A lone phenylalanine lies on a strand amid aliphatic and charged side chains at the site addressed here, on transcription elongation factor GreA from the Parcubacteria group. The binder is a 119-residue nanobody. All structures and outcomes come from computation, and none has been measured experimentally.

Target sequence: MSNNGKINHLENGDRIKMGDRAKVKLPDGIVREFKLVYTKQINPEEGLISDESPVGRALLGAMVGEKRKYRVGDRELELEVLEIFPREEKKKINMD

Starting nanobody sequence: QVQLVESGGGLVQAGGSLRLSCAASGITSSILAMGWYRQAPGKERELVAGIDIRRGTTYYADSVKGRFTISRDNAKNTVYLQMNSLKPEDTAVYYCAAKLRWFDPPSYWGQGTQVTVSS

Residues are numbered sequentially along each chain, without an antibody numbering scheme. In the starting model, the nanobody's third complementarity-determining region (CDR3) lies against the target's Phe34 and nearby hydrophobic residues. CDR2 forms salt bridges with target Arg32, Glu45 and Glu46, CDR1 touches Glu45, and the framework meets target Asp28 to Ile30. Each candidate is made from, and compared with, the best design so far, called the working design.

## Candidate 1: position 102

Isoleucine is introduced in place of Trp102, a CDR3 residue that rests against target Leu26, Arg32, Phe34 and Glu45 and hydrogen-bonds to the Glu45 backbone. The predicted effect on binding is strongly unfavorable. No reliable binding pose emerges, plausibly because isoleucine has neither the broad face of the indole nor its hydrogen-bond donor. Trp102 is retained.

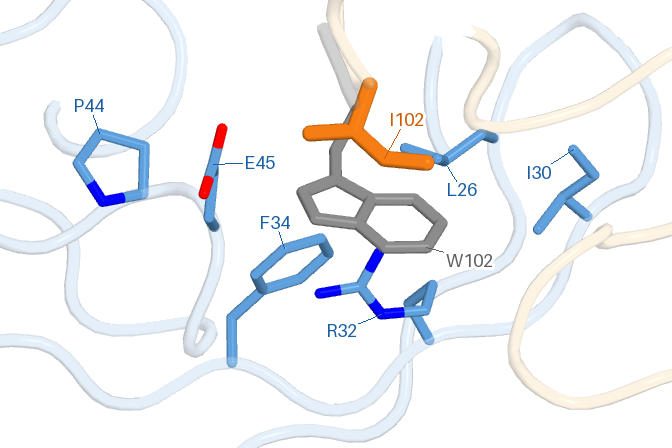
Isoleucine (orange) in place of Trp102 (gray), with target residues including Leu26, Arg32, Phe34 and Glu45 in blue. Throughout, dashed lines are the polar contacts of just the one model drawn; some don't hold up in repeat predictions, and the text doesn't count them.

## Candidate 2: position 103

This candidate has arginine in place of Phe103 in CDR3. The phenylalanine contacts target Leu26, Phe34, Ile49, Val55 and Tyr70, and its backbone hydrogen-bonds to Tyr70. The mutation pushes predicted binding sharply downward and is discarded. The nanobody cannot be placed with confidence, which probably reflects the cost of burying a charge among hydrophobic side chains.

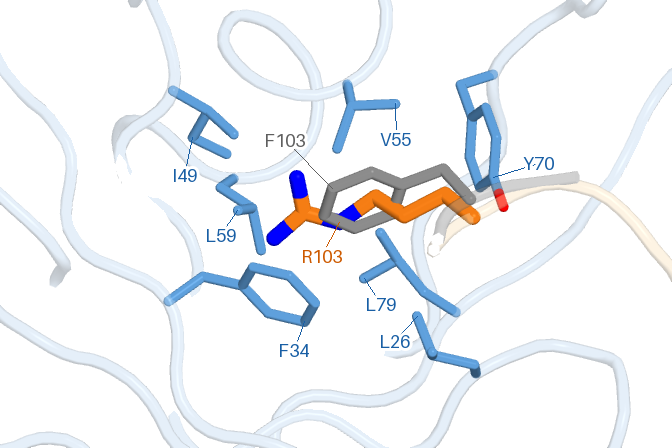
Arginine in place of Phe103, superimposed on the earlier pose, with target Leu26, Phe34, Ile49, Val55 and Tyr70.

## Candidate 3: position 32

Isoleucine stands in place of Leu32, the CDR1 residue that touches target Glu45. With this mutation, the complex is expected to form far less readily, so leucine stays. Ile32 makes no stable contact, binder Asp52 loses its salt bridge to target Arg32, and binder Trp102 loses both packing and hydrogen bonding with Glu45. Branching nearer the backbone may disturb the adjoining loops.

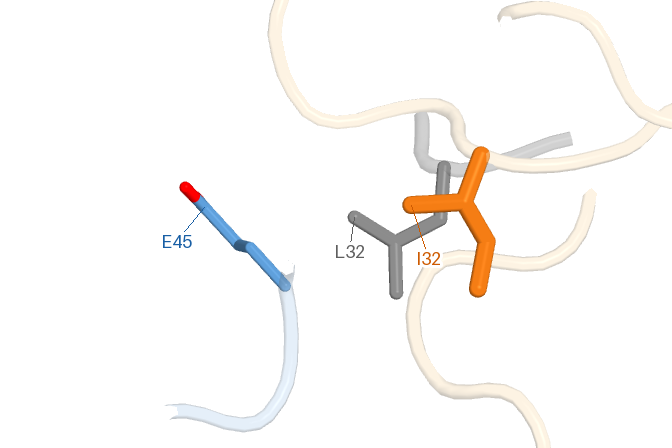
Isoleucine in place of Leu32, with target Glu45.

## Candidate 4: position 103

Alanine in place of Phe103 removes the ring that contacts target Phe34, Val55 and their hydrophobic neighbors. The resulting sequence is predicted to bind much more loosely and is set aside. Its pose is uncertain, presumably because a methyl group leaves most of the ring's space empty.

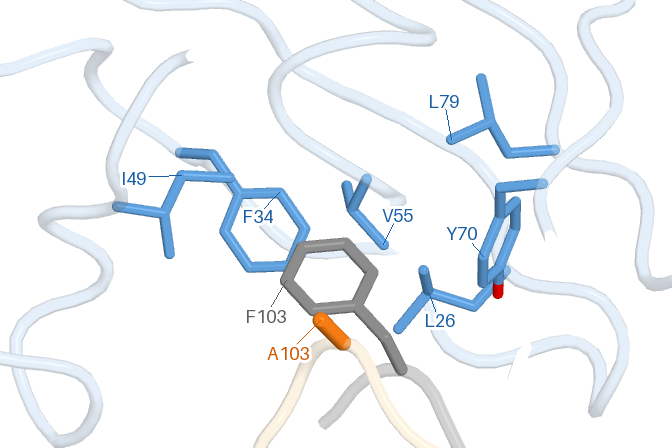
Alanine in place of Phe103, with target Leu26, Phe34, Ile49, Val55 and Tyr70.

## Candidate 5: position 103

Tyrosine in place of Phe103 adds a hydroxyl to the ring in that same hydrophobic cluster. The computed effect on binding is strongly unfavorable, and phenylalanine is kept. No dependable pose is found, suggesting that the hydroxyl lacks either room or a polar partner.

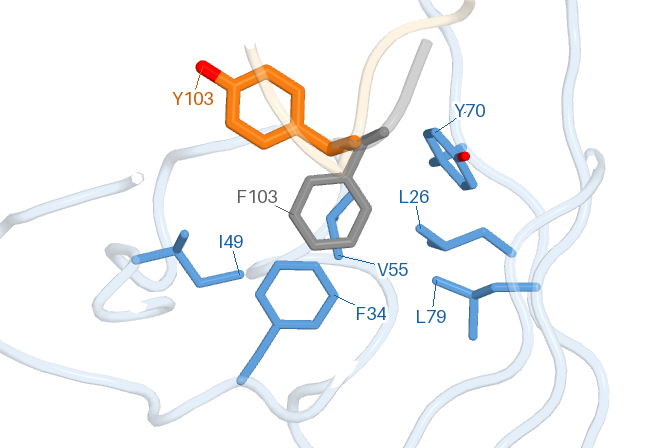
Tyrosine in place of Phe103, with target Leu26, Phe34, Ile49, Val55 and Tyr70.

## Candidate 6: position 104

Glycine is introduced in place of Asp104, a CDR3 residue that only grazes target Asp28, Val72 and Leu77. Predicted binding falls steeply, and the mutation is dropped. The model settles on no clear pose, which such faint contacts do not explain. Glycine may make the loop too flexible beside its aromatic residues.

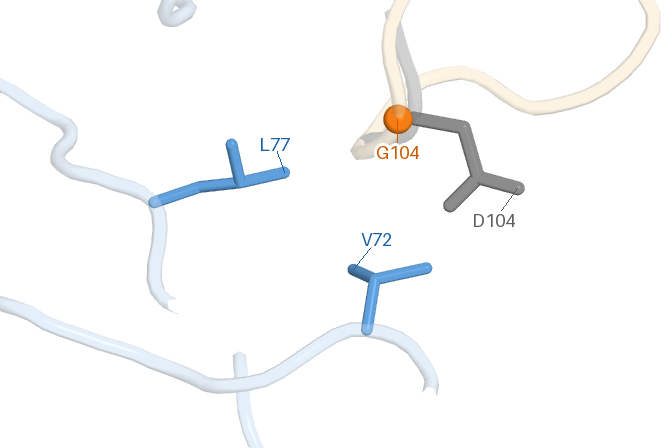
Glycine in place of Asp104, with target Val72 and Leu77.

## Candidate 7: position 59

This candidate has methionine in place of Tyr59, which lies in CDR2 against target Ile30 and Val31. The complex is expected to form more readily, and the candidate becomes the working design. Met59 keeps both contacts and binder Trp102 gains one with target Ile30, although framework Tyr37 loses a hydrogen bond to target Asp28. A flexible, nonpolar side chain may conform better to this aliphatic stretch of strand.

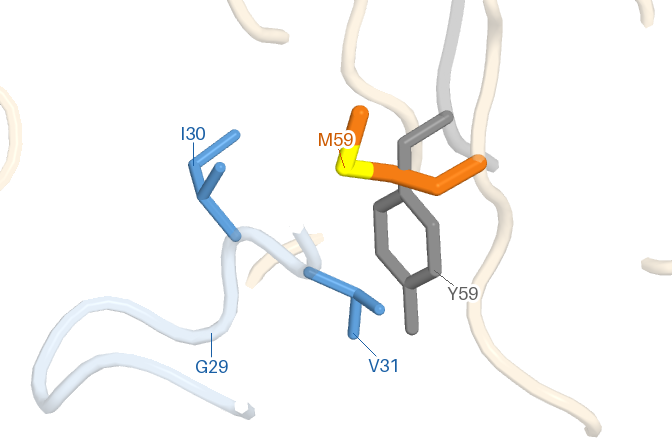
Methionine in place of Tyr59, with target Gly29, Ile30 and Val31.

## Candidate 8: position 32

Tryptophan in place of Leu32 enlarges the CDR1 side chain that meets target Glu45. This sequence is predicted to bind far more loosely and is not kept. No trustworthy pose results, perhaps because the indole is too bulky. Together with the isoleucine result, this suggests a need for leucine's particular shape.

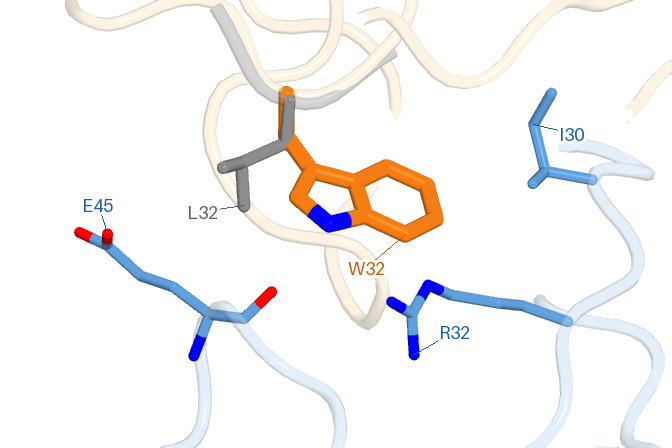
Tryptophan in place of Leu32, superimposed on the earlier pose, with target Ile30, Arg32 and Glu45.

## Candidate 9: position 103

Tryptophan in place of Phe103 offers a larger ring to target Leu26, Phe34, Ile49, Val55 and Tyr70. The modelled effect on binding is highly unfavorable, and Phe103 remains. Trp103 keeps the backbone hydrogen bond but no longer packs against Leu26 or Tyr70. Binder Trp102 also loses Leu26 and binder Pro105 loses target Arg75, while binder Arg54 gains packing with target Glu45. The extra bulk appears to displace CDR3.

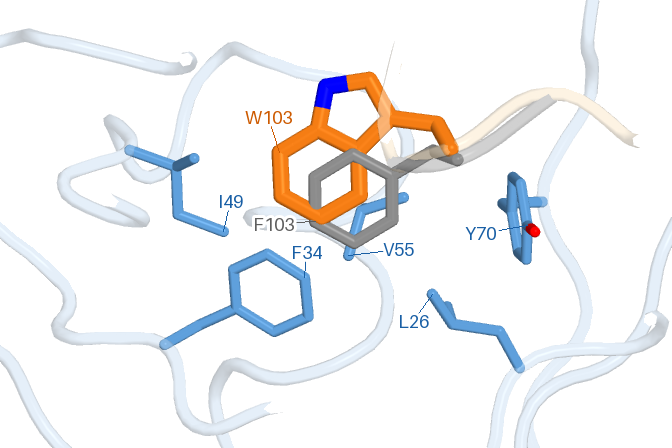
Tryptophan in place of Phe103, with target Leu26, Phe34, Ile49, Val55 and Tyr70.

## Candidate 10: position 54

Lysine stands in place of Arg54, a CDR2 residue salt-bridged to target Glu45 and Glu46. Predicted binding moves essentially nowhere, and the working design keeps arginine. Lys54 pairs only with Glu46, so a positive charge near these helical glutamates may be enough without bridging both.

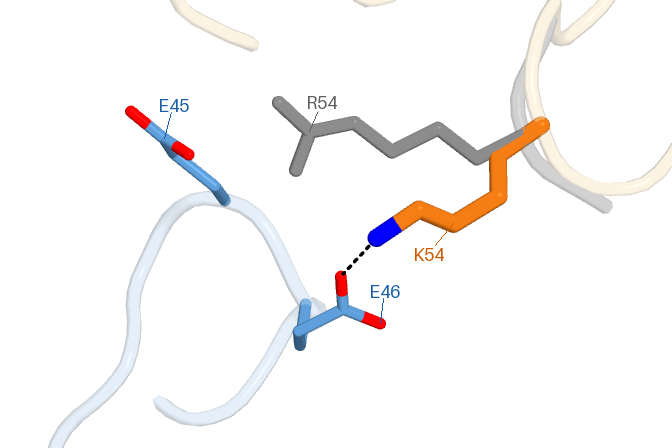
Lysine in place of Arg54, with target Glu45 and Glu46.

## Candidate 11: position 106

Glutamine is introduced in place of Pro106, a CDR3 residue resting on target Asp28. If the binder carries this mutation, the complex is expected to form much less readily. The pose becomes indeterminate, possibly because the proline ring helps to hold the loop in shape. Pro106 is retained.

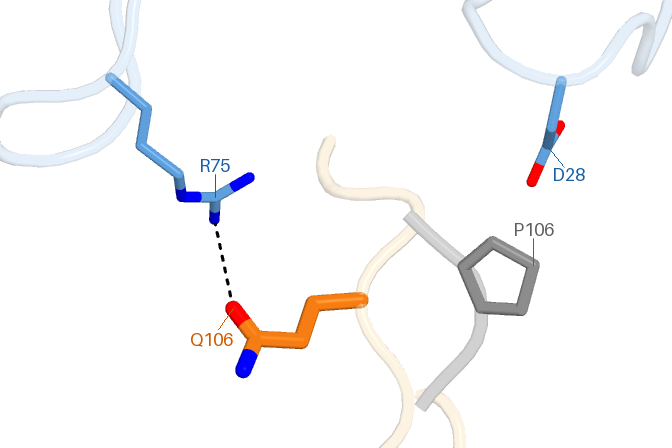
Glutamine in place of Pro106, with target Asp28 and Arg75.

## Candidate 12: position 102

This candidate has tyrosine in place of Trp102, which now contacts target Leu26, Ile30, Arg32, Phe34 and Glu45. It is predicted to bind much more loosely and is discarded. No reliable pose is obtained. Although aromatic, tyrosine probably cannot cover the same surface while also hydrogen-bonding to the Glu45 backbone.

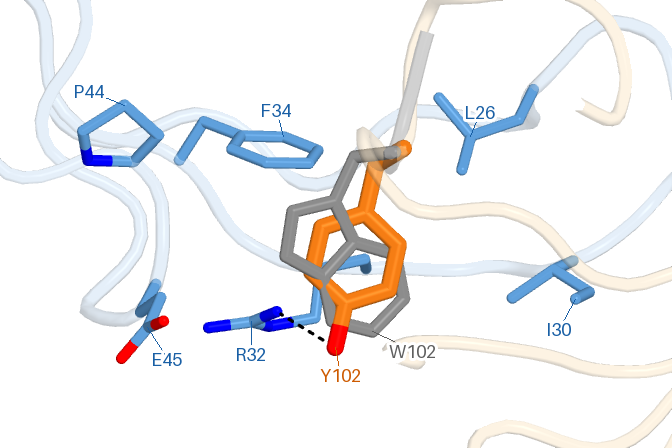
Tyrosine in place of Trp102, with target Leu26, Ile30, Arg32, Phe34 and Glu45.

## Candidate 13: position 104

Serine stands in place of Asp104, which lightly brushes target Asp28 and Val72. The predicted effect on binding is strongly unfavorable, so aspartate stays. The pose is unresolved, and the sparse contacts again offer no explanation. Since serine fares like glycine, the carboxylate itself may matter, through its charge or by shaping CDR3.

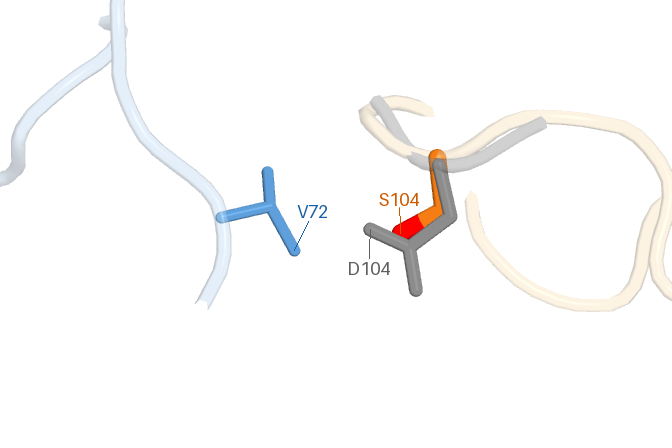
Serine in place of Asp104, superimposed on the earlier pose, with target Val72.

## Candidate 14: position 59

Isoleucine in place of Met59 puts a branched side chain at the CDR2 contact with target Ile30 and Val31. This pushes predicted binding downward, and methionine is kept. Ile59 touches both residues, but binder Trp102 loses its contact with Ile30. Methionine's reach and flexibility therefore seem to matter beyond hydrophobicity alone.

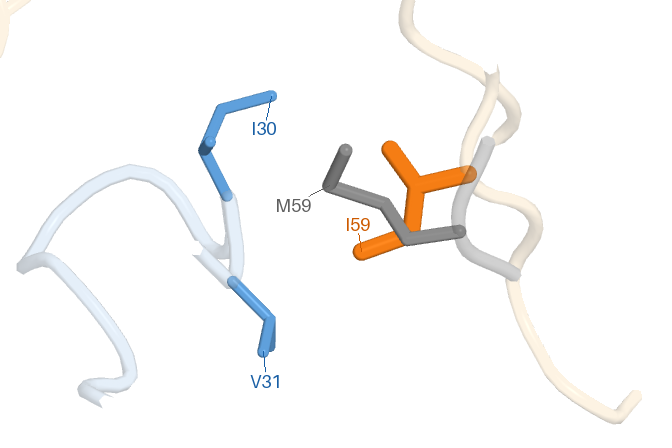
Isoleucine in place of Met59, with target Ile30 and Val31.

## Candidate 15: position 103

Tyrosine in place of Phe103, in the hydrophobic cluster around target Phe34, is now tested with binder Met59 present. The complex is expected to form far less readily, and the mutation is rejected. The nanobody again lacks a well-defined pose, suggesting that the CDR2 change does nothing to accommodate the hydroxyl.

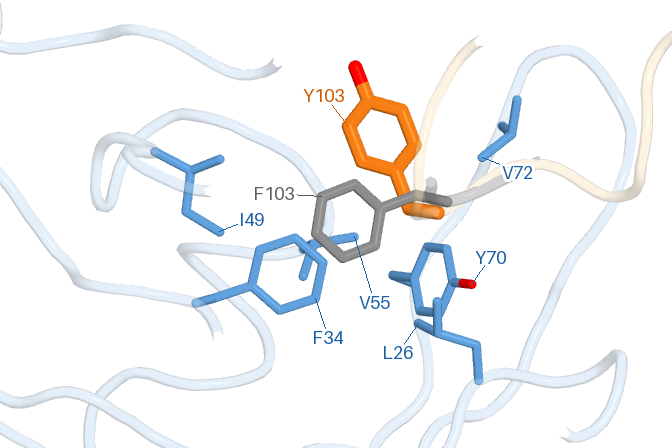
Tyrosine in place of Phe103, with target Leu26, Phe34, Ile49, Val55, Tyr70 and Val72.

## Candidate 16: position 105

Leucine is introduced in place of Pro105, a CDR3 residue that contacts target Arg75 in the working design. This sequence is predicted to bind more tightly and becomes the working design. Leu105 lies against target Pro27, Asp28 and Leu77. Binder Asp104 now packs against target Val72 and forms a salt bridge with Arg75, while binder Trp102 loses target Ile30. Leucine probably adds nonpolar contact and frees the backbone to reposition its neighbor.

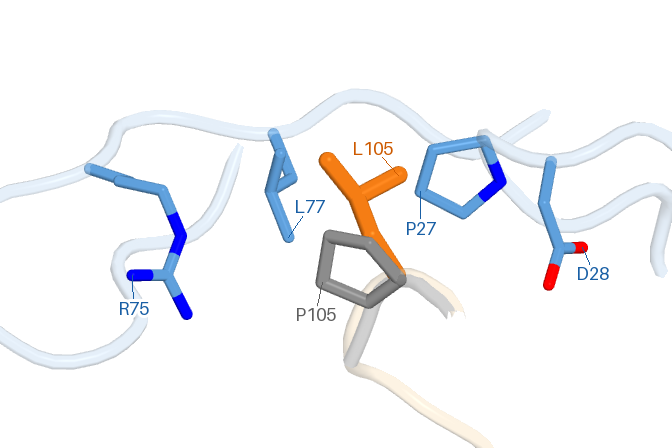
Leucine in place of Pro105, with target Pro27, Asp28, Arg75 and Leu77.

## Candidate 17: position 103

Tryptophan in place of Phe103 is tested alongside binder Leu105, with the original ring still contacting target Leu26, Phe34, Ile49, Val55 and Tyr70. Predicted binding drops sharply, and phenylalanine stays. Trp103 retains Val55 and Tyr70 and reaches target Pro44, but leaves the others, and binder Trp102 loses Leu26. A hydrogen bond from binder Tyr37 to target Asp28 and a salt bridge from binder Arg55 to target Glu46 appear, but seemingly cannot offset the poorer fit.

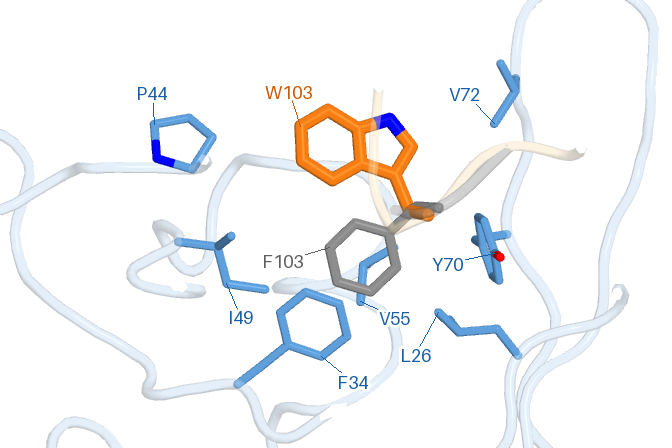
Tryptophan in place of Phe103, with target Leu26, Phe34, Pro44, Ile49, Val55 and Tyr70.

## Candidate 18: position 102

Serine in place of Trp102 removes the indole that spans target Leu26, Arg32, Phe34 and Glu45. The complex is expected to form much less readily, and tryptophan is retained. Ser102 merely skims target Val72. Among other shifts, binder Leu32 and Leu47 lose target Glu45 and Gly29 respectively, while binder Arg101 gains Val72. The nanobody appears to settle differently without the large ring.

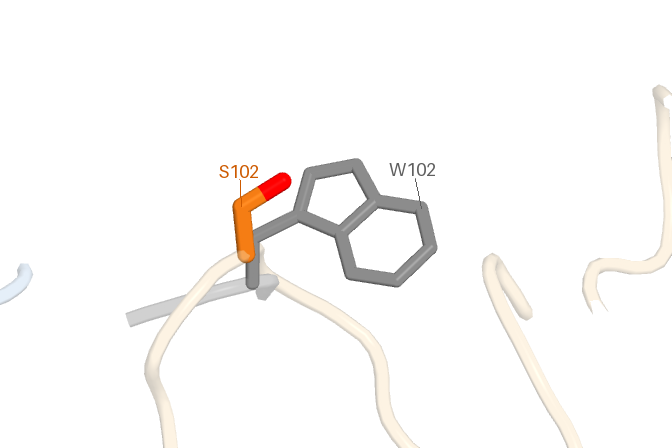
Serine in place of Trp102, with the earlier binder superimposed on the new pose and no target residue near enough to be drawn.

## Candidate 19: position 101

This candidate has asparagine in place of Arg101, a CDR3 residue with no persistent target contact. It is predicted to bind more loosely and is set aside. Asn101 likewise makes no stable contact, but binder Trp102 loses target Leu26. The effect is presumably indirect, acting through the conformation of the loop.

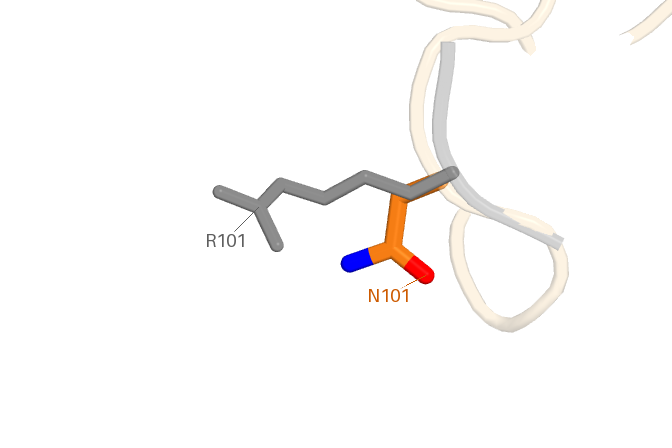
Asparagine in place of Arg101, with no target residue near enough to be drawn.

## The final design and the target's preferences

The best design is candidate 16, carrying methionine in place of Tyr59 and leucine in place of Pro105. Its predicted binding is far better than that of the starting nanobody, and its interface is modelled with confidence.

Final sequence: QVQLVESGGGLVQAGGSLRLSCAASGITSSILAMGWYRQAPGKERELVAGIDIRRGTTMYADSVKGRFTISRDNAKNTVYLQMNSLKPEDTAVYYCAAKLRWFDLPSYWGQGTQVTVSS

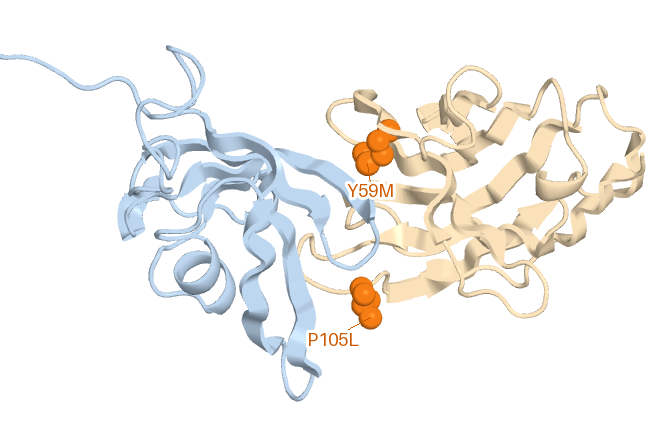
The whole final complex, with the target in pale blue, the binder in pale orange and the Met59 and Leu105 side chains as orange spheres.

The predictions favor an interface built on two adjacent CDR3 aromatics. Binder position 102 calls for tryptophan, which covers target Leu26, Arg32 and Phe34 while hydrogen-bonding to the Glu45 backbone. Position 103 calls for phenylalanine in the target's hydrophobic cluster, where every smaller, larger or more polar replacement tested is strongly disfavored.

Around this pair, the predicted gains come from nonpolar side chains of suitable shape: methionine at 59 against target Ile30 and Val31, and leucine at 105 against target Pro27, Asp28 and Leu77. Complementary charges complete the modelled interface. Arginine and lysine serve about equally at 54 beside the target's glutamates, and binder Asp104 pairs with target Arg75. Binder Asp52 and Lys99 pair with target Arg32 and Asp28, although no mutation tests their contribution.

The predictions also favor keeping binder Leu32, Arg101, Asp104 and Pro106, which may support the binding loops. Sparse contact with the target should not be taken as freedom to mutate, and even conservative changes, such as isoleucine at 32 or tyrosine at 102 or 103, are best avoided.